Researcher: The target is large ribosomal subunit protein mL53, from Theria: MAAALARLGLRPVKLVRVQFCPFEKNVESTRTFLQTVSSEKVRATNLNCSVIADVRHDGSEPCVDVLFGDGYRLIMRGAHLTTQEMLSALASHIRDRNAAAASAPGADKVAPGTSTRR

The starting nanobody, numbered sequentially along its chain, is: ELQLVESGGGLVQAGGSLTVSCAASGRTSDIPVMAWSRQAPGKERELVAGIDRAGSTYYADTVKGRFTISRDNAKNTLYLQMNSLKPEDTAMYYCAAFLMRRGRDLNVEHYWGQGTQVTVSG

Here is the predicted structure of the unmutated complex.
């Protein structure tokens, strides 16, 4: 997942806030998500994206809060989500924004690995 | 590497007091959050109290007003002062710590001690 996310890149992402209490249950997927988005390969794809680890000690439920450059927020409650599910959701929102940018007037309309013609 | 060693457990009568302590060795001055958890026979482990580096504390509802968590950063020692003990407080008490180290990648480390038994009779 880290390599796939690094290939996709974090260009449309402004901020990733990852909150968890390490002493509670059901936090491993959120902790692994934090490690994935904090890896050197992933962070290098957008040096202006802030990744904040909000480590709690109050038993609060895990939460991932992603702010995109266009103002959209993706909020994932990690207690019942796998790391893969959270990374897939993030990747989907990044792809949507990349596709929108590629479809702007005057932009190249080459989609990777899909129906390219003409 | 961080090692956590609890001590101070024992047998105490209901209504009594006991302090357990946890000595941290190895990696010490940068521990941002620590906690006490407990596990009674046949039950799941539960968070009892937490404390951050700045001294901000958290207590489970079942222990509020009776237990006090504190840390001595100079000695790298975590304490739990337990007052007005009840038979329901009987459990193995575990010290825990969480650390993050940033190098090329983010490394997270979660440590638990071996526990100290607290038994409340009466």
């Amino acid at each position: 997942m880290a390599a796939a996310l690094a290939r996709l890149g974090l260009r449309p992402v402004k901020l990733v806030r990852v909150q968890f209490c390490p002493f509670e249950k059901n936090v491993e997927s959120t902790r692994t998500f934090l490690q994935t988005v904090s890896s050197e390969k992933v962070r290098a794809t957008n040096l202006n994206c802030s990744v904040i680890a909000d480590v709690r000690h109050d038993g609060s439920e895990p939460c991932v809060d992603v702010l995109f450059g266009d103002g959209y927020r993706l909020i994932m409650r990690g207690a019942h989500l796998t790391t893969q599910e959270m990374l897939s959701a993030l990747a989907s929102h990044i792809r949507d924004r990349n596709a929108a940018a590629a479809s702007a007037p005057g932009a190249d309309k080459v989609a990777p690995g899909t129906s390219t013609r003409r | 590497e961080l090692q956590l060693v609890e001590s101070g457990g024992g047998l105490v009568q209901a209504g009594g007091s006991l302090t357990v302590s946890c000595a941290a060795s190895g990696r010490t001055s940068d521990i941002p959050v620590m906690a006490w958890s407990r596990q009674a026979p046949g039950k799941e482990r539960e968070l009892v109290a937490g404390i951050d580096r700045a001294g901000s504390t958290y207590y489970a509802d079942t222990v509020k007003g009776r237990f006090t968590i504190s840390r001595d950063n100079a000695k790298n020692t975590l304490y739990l002062q337990m007052n007005s003990l009840k038979p329901e407080d009987t459990a193995m008490y575990y010290c825990a710590a969480f650390l993050m180290r940033r190098g090329r990648d983010l490394n997270v480390e979660h440590y638990w001690g071996q526990g100290t038994q607290v038994t409340v009779s009466g």

Modeller: All structures and outcomes here are computed predictions, untested by experiment.

Researcher: In the first round, does Y58F give the binder better affinity?

Modeller: No, predicted affinity is about equal. Either ring at this CDR2 position rests against target H57 and D58, so the hydroxyl seems dispensable. The starting design stays.

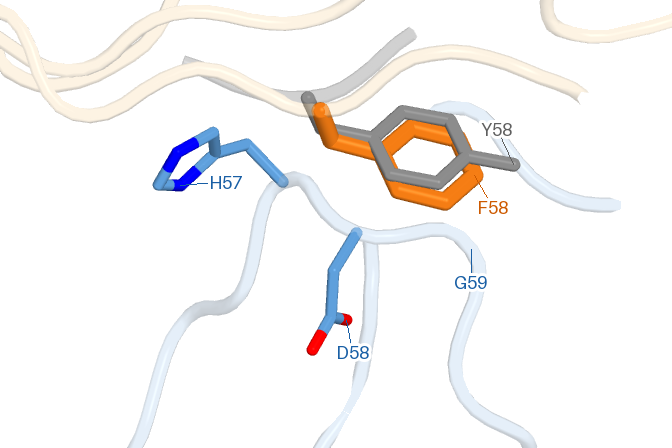
Y58F beside target H57, D58 and G59, with the old side chain gray, the new one orange and target residues blue. These views use one predicted model apiece and draw its polar contacts as dashes; the text goes by what most predictions agree on, which may be fewer bonds.

Researcher: Does R102S tend to improve or spoil binding?

Modeller: It is predicted to spoil it, so R102 stays. This CDR3 arginine sits near the like charge of target R43, while serine makes no lasting contact. Removing a repulsion ought to help, so the contacts don't explain the loss.

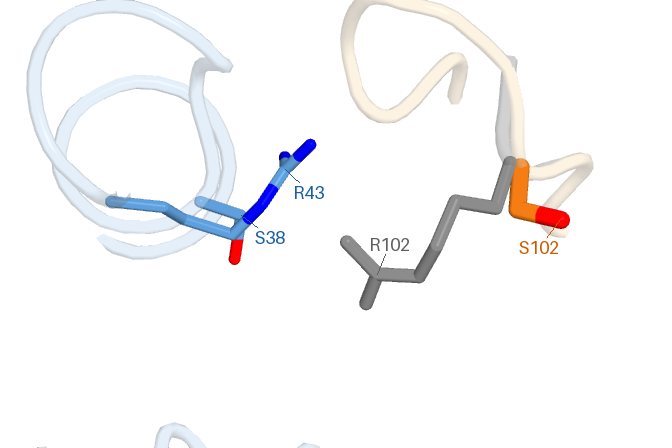
R102S with target S38 and R43.

Researcher: True or false: Y58T with V108L would cost some binding.

Modeller: False; predicted binding improves, making this the best design so far. Binder T58 adds hydrogen bonds to target H57, including its backbone. In CDR3, the longer L108 reaches L34 on the target helix as well as R31 and Q35. Either substitution could be responsible.

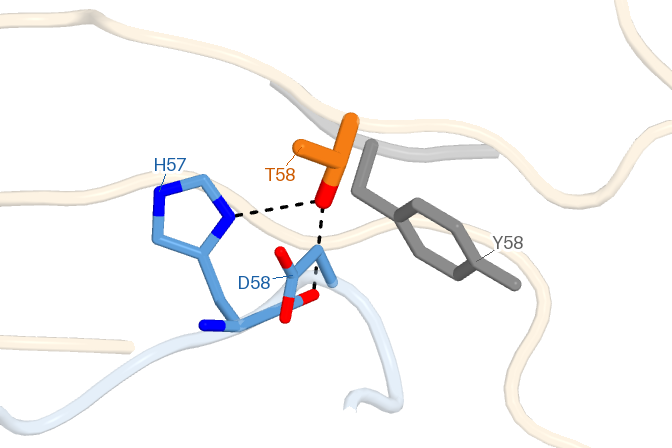
Y58T with target H57 and D58.

Researcher: Does the G50Y variant bind more tightly than the best design so far?

Modeller: No, far less tightly in the model, so G50 stays. This CDR2 glycine only grazes target H57. Tyrosine presses against it, but binder D52 loses its contact there, and S56 and T58 each lose a hydrogen bond. The ring probably crowds its neighbours away.

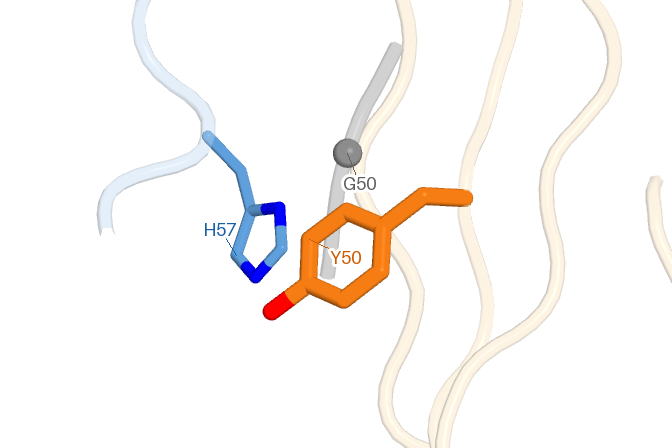
G50Y with target H57.

Researcher: Is F98Y with R104G a gain-of-affinity pair?

Modeller: No, predicted affinity drops sharply, and neither is kept. In CDR3, F98 lies against target F20, P22, F23 and V55, and R104 forms a salt bridge with target E40. The variant cannot be placed reliably on the target, so its contacts are unknown and neither substitution can be singled out.

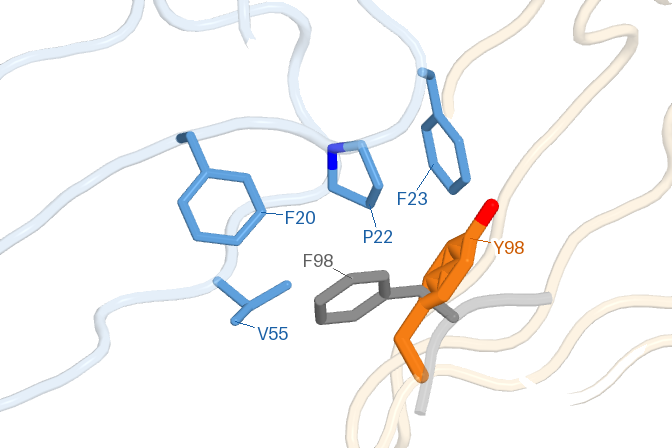
F98Y with target F20, P22, F23 and V55.

Researcher: Do V33P and D52N together give better affinity?

Modeller: No, much poorer predicted affinity, so both are dropped. In CDR1, V33 touches target F23 and H57, whereas proline touches only F23. Binder N52 still meets H57, but T58 loses a hydrogen bond to it, and binder L106 loses one to target Q35. Proline may distort the loop, though its effect isn't isolated.

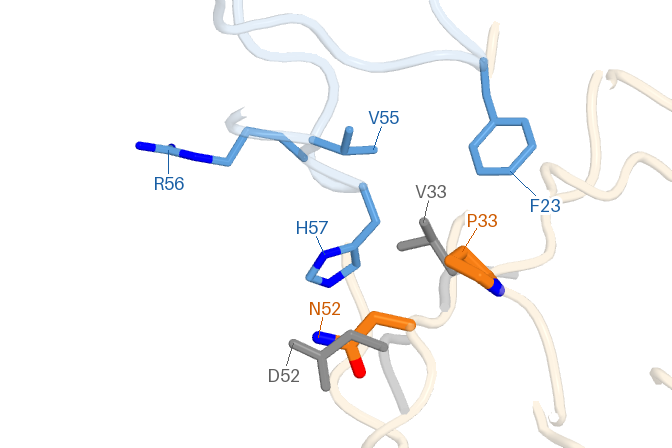
V33P and D52N with target F23, V55, R56 and H57.

Researcher: Tell me whether L108S improves or spoils binding.

Modeller: It is expected to spoil it, so L108 stays. Serine hydrogen-bonds to target R31 but gives up leucine's packing against R31, L34 and Q35, and binder L106 loses its hydrogen bond to Q35. Nonpolar contact with this helix seems worth more than the new bonds.

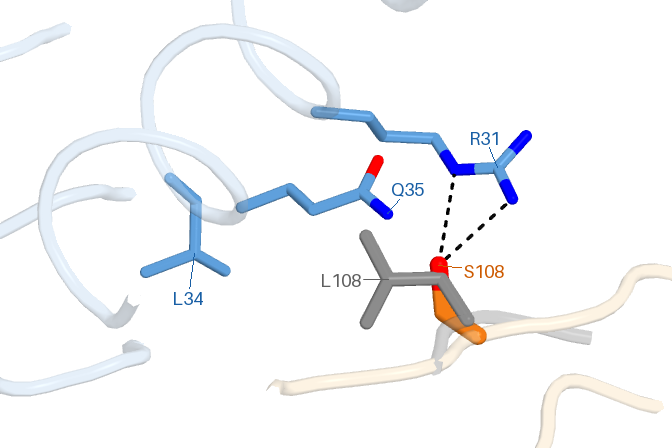
L108S with target R31, L34 and Q35.

Researcher: True or false: D52S with T58S would cost some binding.

Modeller: False; predicted binding is about the same, and the best design so far stands. Binder S52 only brushes target H57, where aspartate packed, but S58 preserves threonine's hydrogen bonds to H57. Those bonds may matter more than the lost packing.

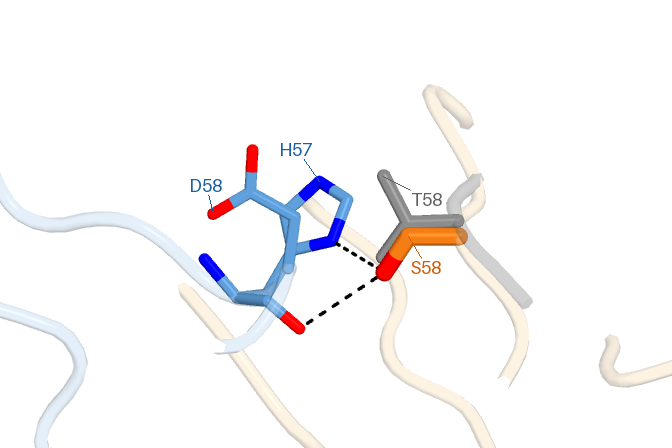
T58S with target H57 and D58.

Researcher: Does the F98H variant bind more tightly?

Modeller: No, it is modelled to bind far less tightly, so F98 stays. Histidine still touches target F20, P22, F23 and V55, so the contacts alone don't explain it. Most likely this hydrophobic patch cannot repay the cost of stripping water from a polar ring.

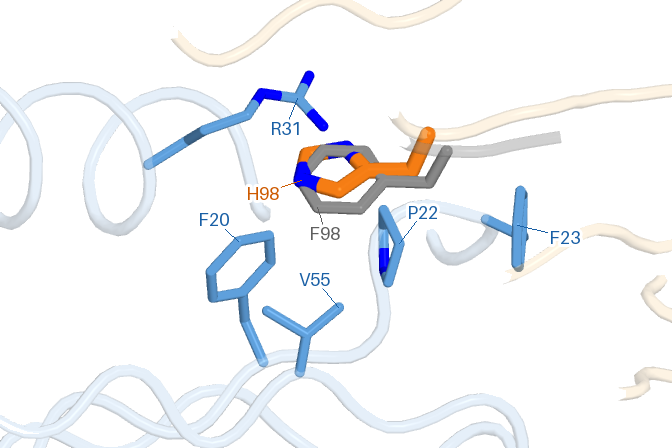
F98H with target F20, P22, F23, R31 and V55.

Researcher: Is H110T a gain-of-affinity substitution?

Modeller: Yes, predicted affinity improves, and it is carried forward. This CDR3 position gives up its contacts with target P22, keeps a hydrogen bond to R31 and now rests against F23. Binder L108 gains a backbone hydrogen bond to R31, although M100 leaves target V55. The smaller side chain may let the loop settle better.

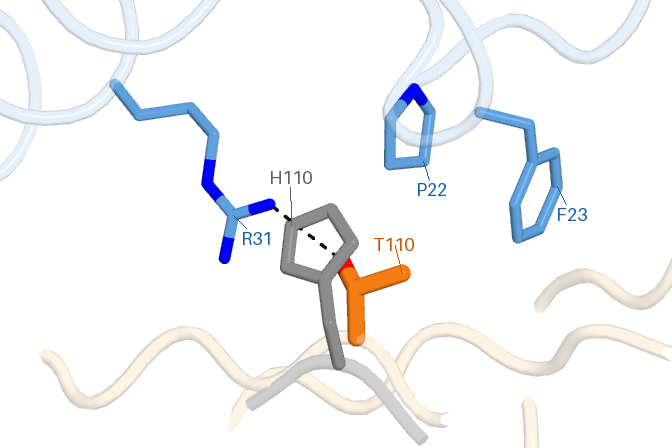
H110T with target P22, F23 and R31.

Researcher: Does R104K give better affinity than that design has?

Modeller: No, computed affinity is about equal, and R104 stays. Lysine loses the salt bridge to target E40 and finds no stable partner, which suggests the bridge contributes little.

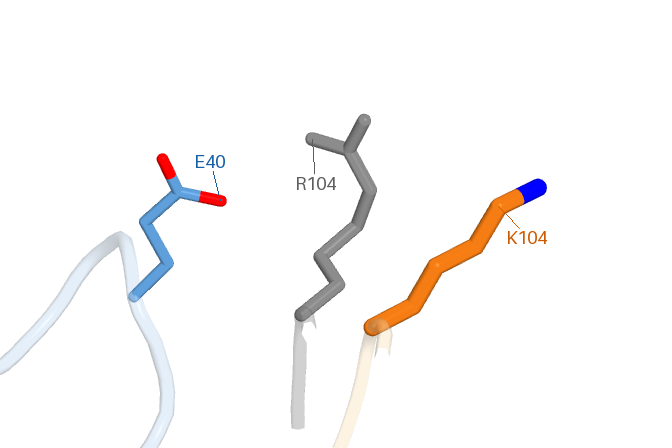
R104K with target E40.

Researcher: Does T57Y with L108Y tend to improve or spoil binding?

Modeller: It spoils predicted binding badly, and neither is kept. Binder position 57, in CDR2, hardly reaches target H57 with either residue. Binder Y108 retains target Q35 but loses R31 and L34, while binder L106 loses target S38. Tyrosine may be too bulky beside the helix, though T57Y could also contribute.

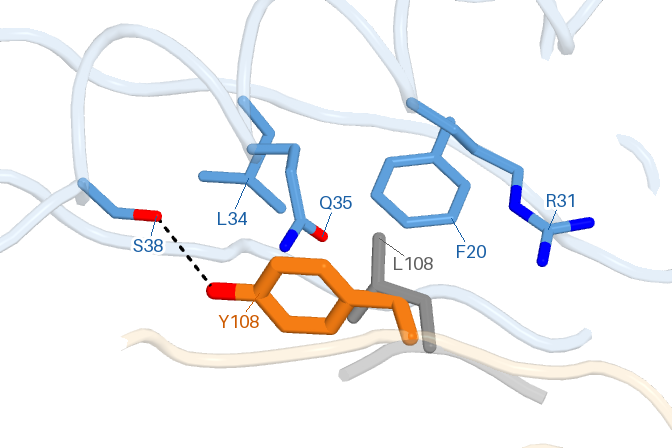
L108Y with target F20, R31, L34, Q35 and S38.

Researcher: True or false: D52I with T58I would cost some binding.

Modeller: True, the predicted loss is large, so both are dropped. Both isoleucines maintain the packing, but the hydrogen bonds from binder position 58 to target H57 vanish. This site seems to prefer polar partners, though the round cannot separate the two substitutions.

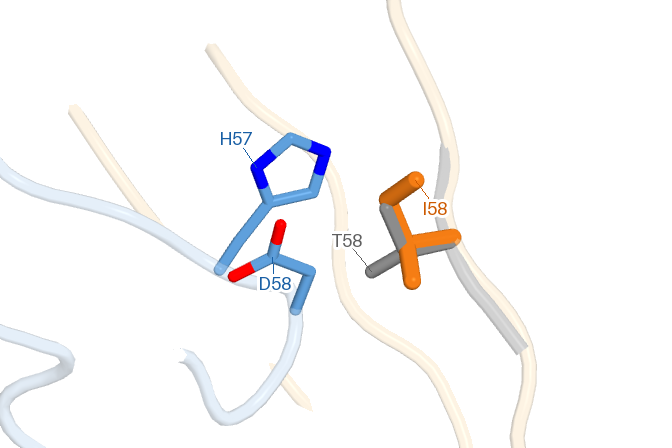
T58I with target H57 and D58.

Researcher: Does the variant with G50T and F98N bind more tightly?

Modeller: No, far less tightly by prediction, and neither is kept. Binder N98 loses target F20 and V55. Binder T50 reaches target F23 and bonds to the H57 backbone, but D52, S56 and T58 each lose an interaction with H57. Both crowding and lost hydrophobic contact are plausible causes.

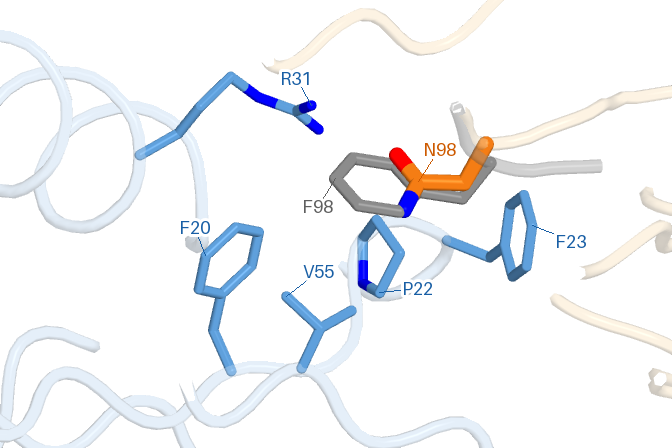
F98N with target F20, P22, F23, R31 and V55.

Researcher: Is T58D a gain-of-affinity substitution?

Modeller: No, predicted affinity is essentially unchanged, so T58 stays. Aspartate loses the bond to the backbone of target H57 and sits near the like charge of target D58. It keeps the packing and the other hydrogen bond to H57, which may be enough.

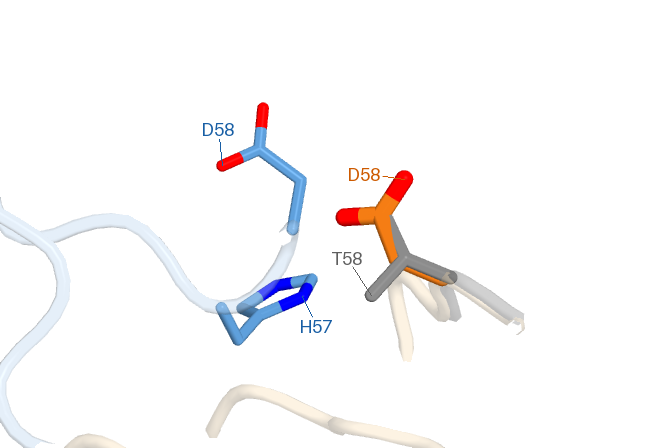
T58D with target H57 and D58.

Researcher: Does P32V give the binder better affinity?

Modeller: Yes, better predicted affinity, making it the best design so far. This CDR1 proline has no consistent target contact, whereas valine lies against target V55. Binder F98 also gains contact with target R31. The benefit may come from covering more of the hydrophobic patch.

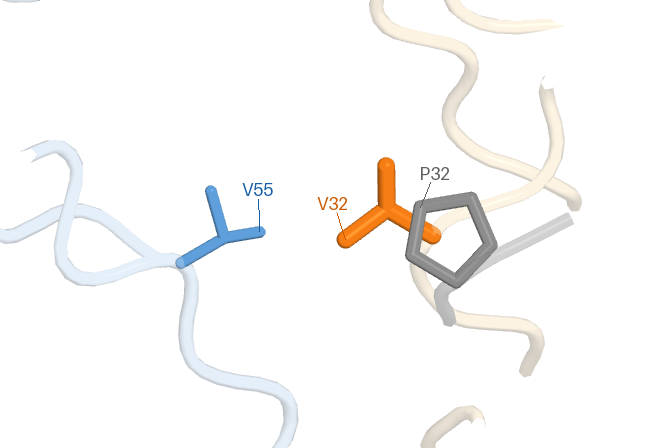
P32V with target V55.

Researcher: Tell me whether V33D improves or spoils binding.

Modeller: It is predicted to spoil it, so V33 stays. Aspartate still touches target F23 and H57 and adds a hydrogen bond to H57. However, binder positions 32 and 33 both lose target V55, and T58 loses a bond to H57. A charge probably suits this largely nonpolar spot poorly.

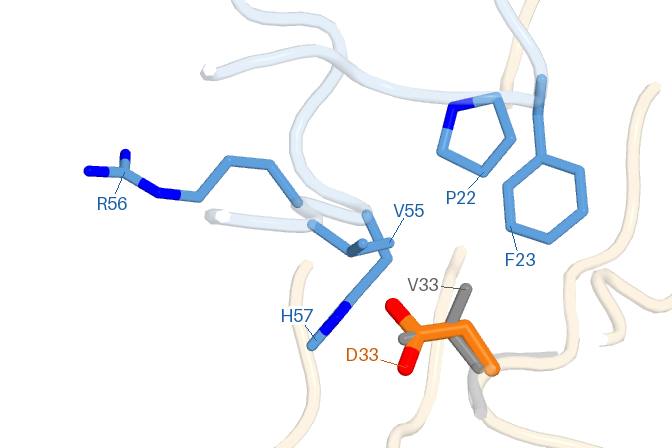
V33D with target P22, F23, V55, R56 and H57.

Researcher: Which design ranks best overall?

Modeller: The one carrying P32V, Y58T, V108L and H110T. It has a confidently modelled interface and is predicted to bind far better than the start: ELQLVESGGGLVQAGGSLTVSCAASGRTSDIVVMAWSRQAPGKERELVAGIDRAGSTTYADTVKGRFTISRDNAKNTLYLQMNSLKPEDTAMYYCAAFLMRRGRDLNLETYWGQGTQVTVSG

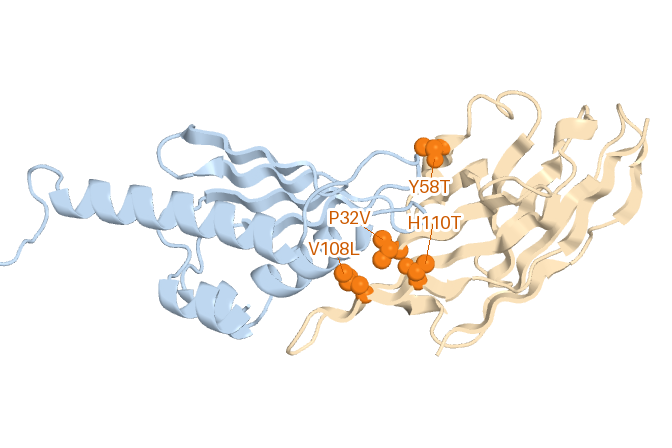
The final complex, with the target pale blue, the binder pale orange and side chains that differ from the start as orange spheres.

Researcher: What does this target want from a binder?

Modeller: The predictions favor nonpolar cover over target F20, P22, F23 and V55, from phenylalanine at binder position 98 and valines at 32 and 33. Along the target helix bearing R31 and Q35, they favor a medium-sized aliphatic residue, leucine, at 108, and a compact threonine at 110 that links target R31 and F23.

Around target H57, they favor glycine at binder position 50 and apparently a small hydrogen-bonding residue at 58, although that preference rests partly on paired substitutions. Binder R102 is worth keeping for reasons the contacts don't reveal, while the salt bridge from R104 seems optional.

They disfavor bulk at 50, polar replacements at 33, 98 or 108 and, on paired evidence only, proline at 33, tyrosine at 108 and isoleucines at 52 and 58. A new hydrogen bond is not expected to help much here if it costs the packing around it.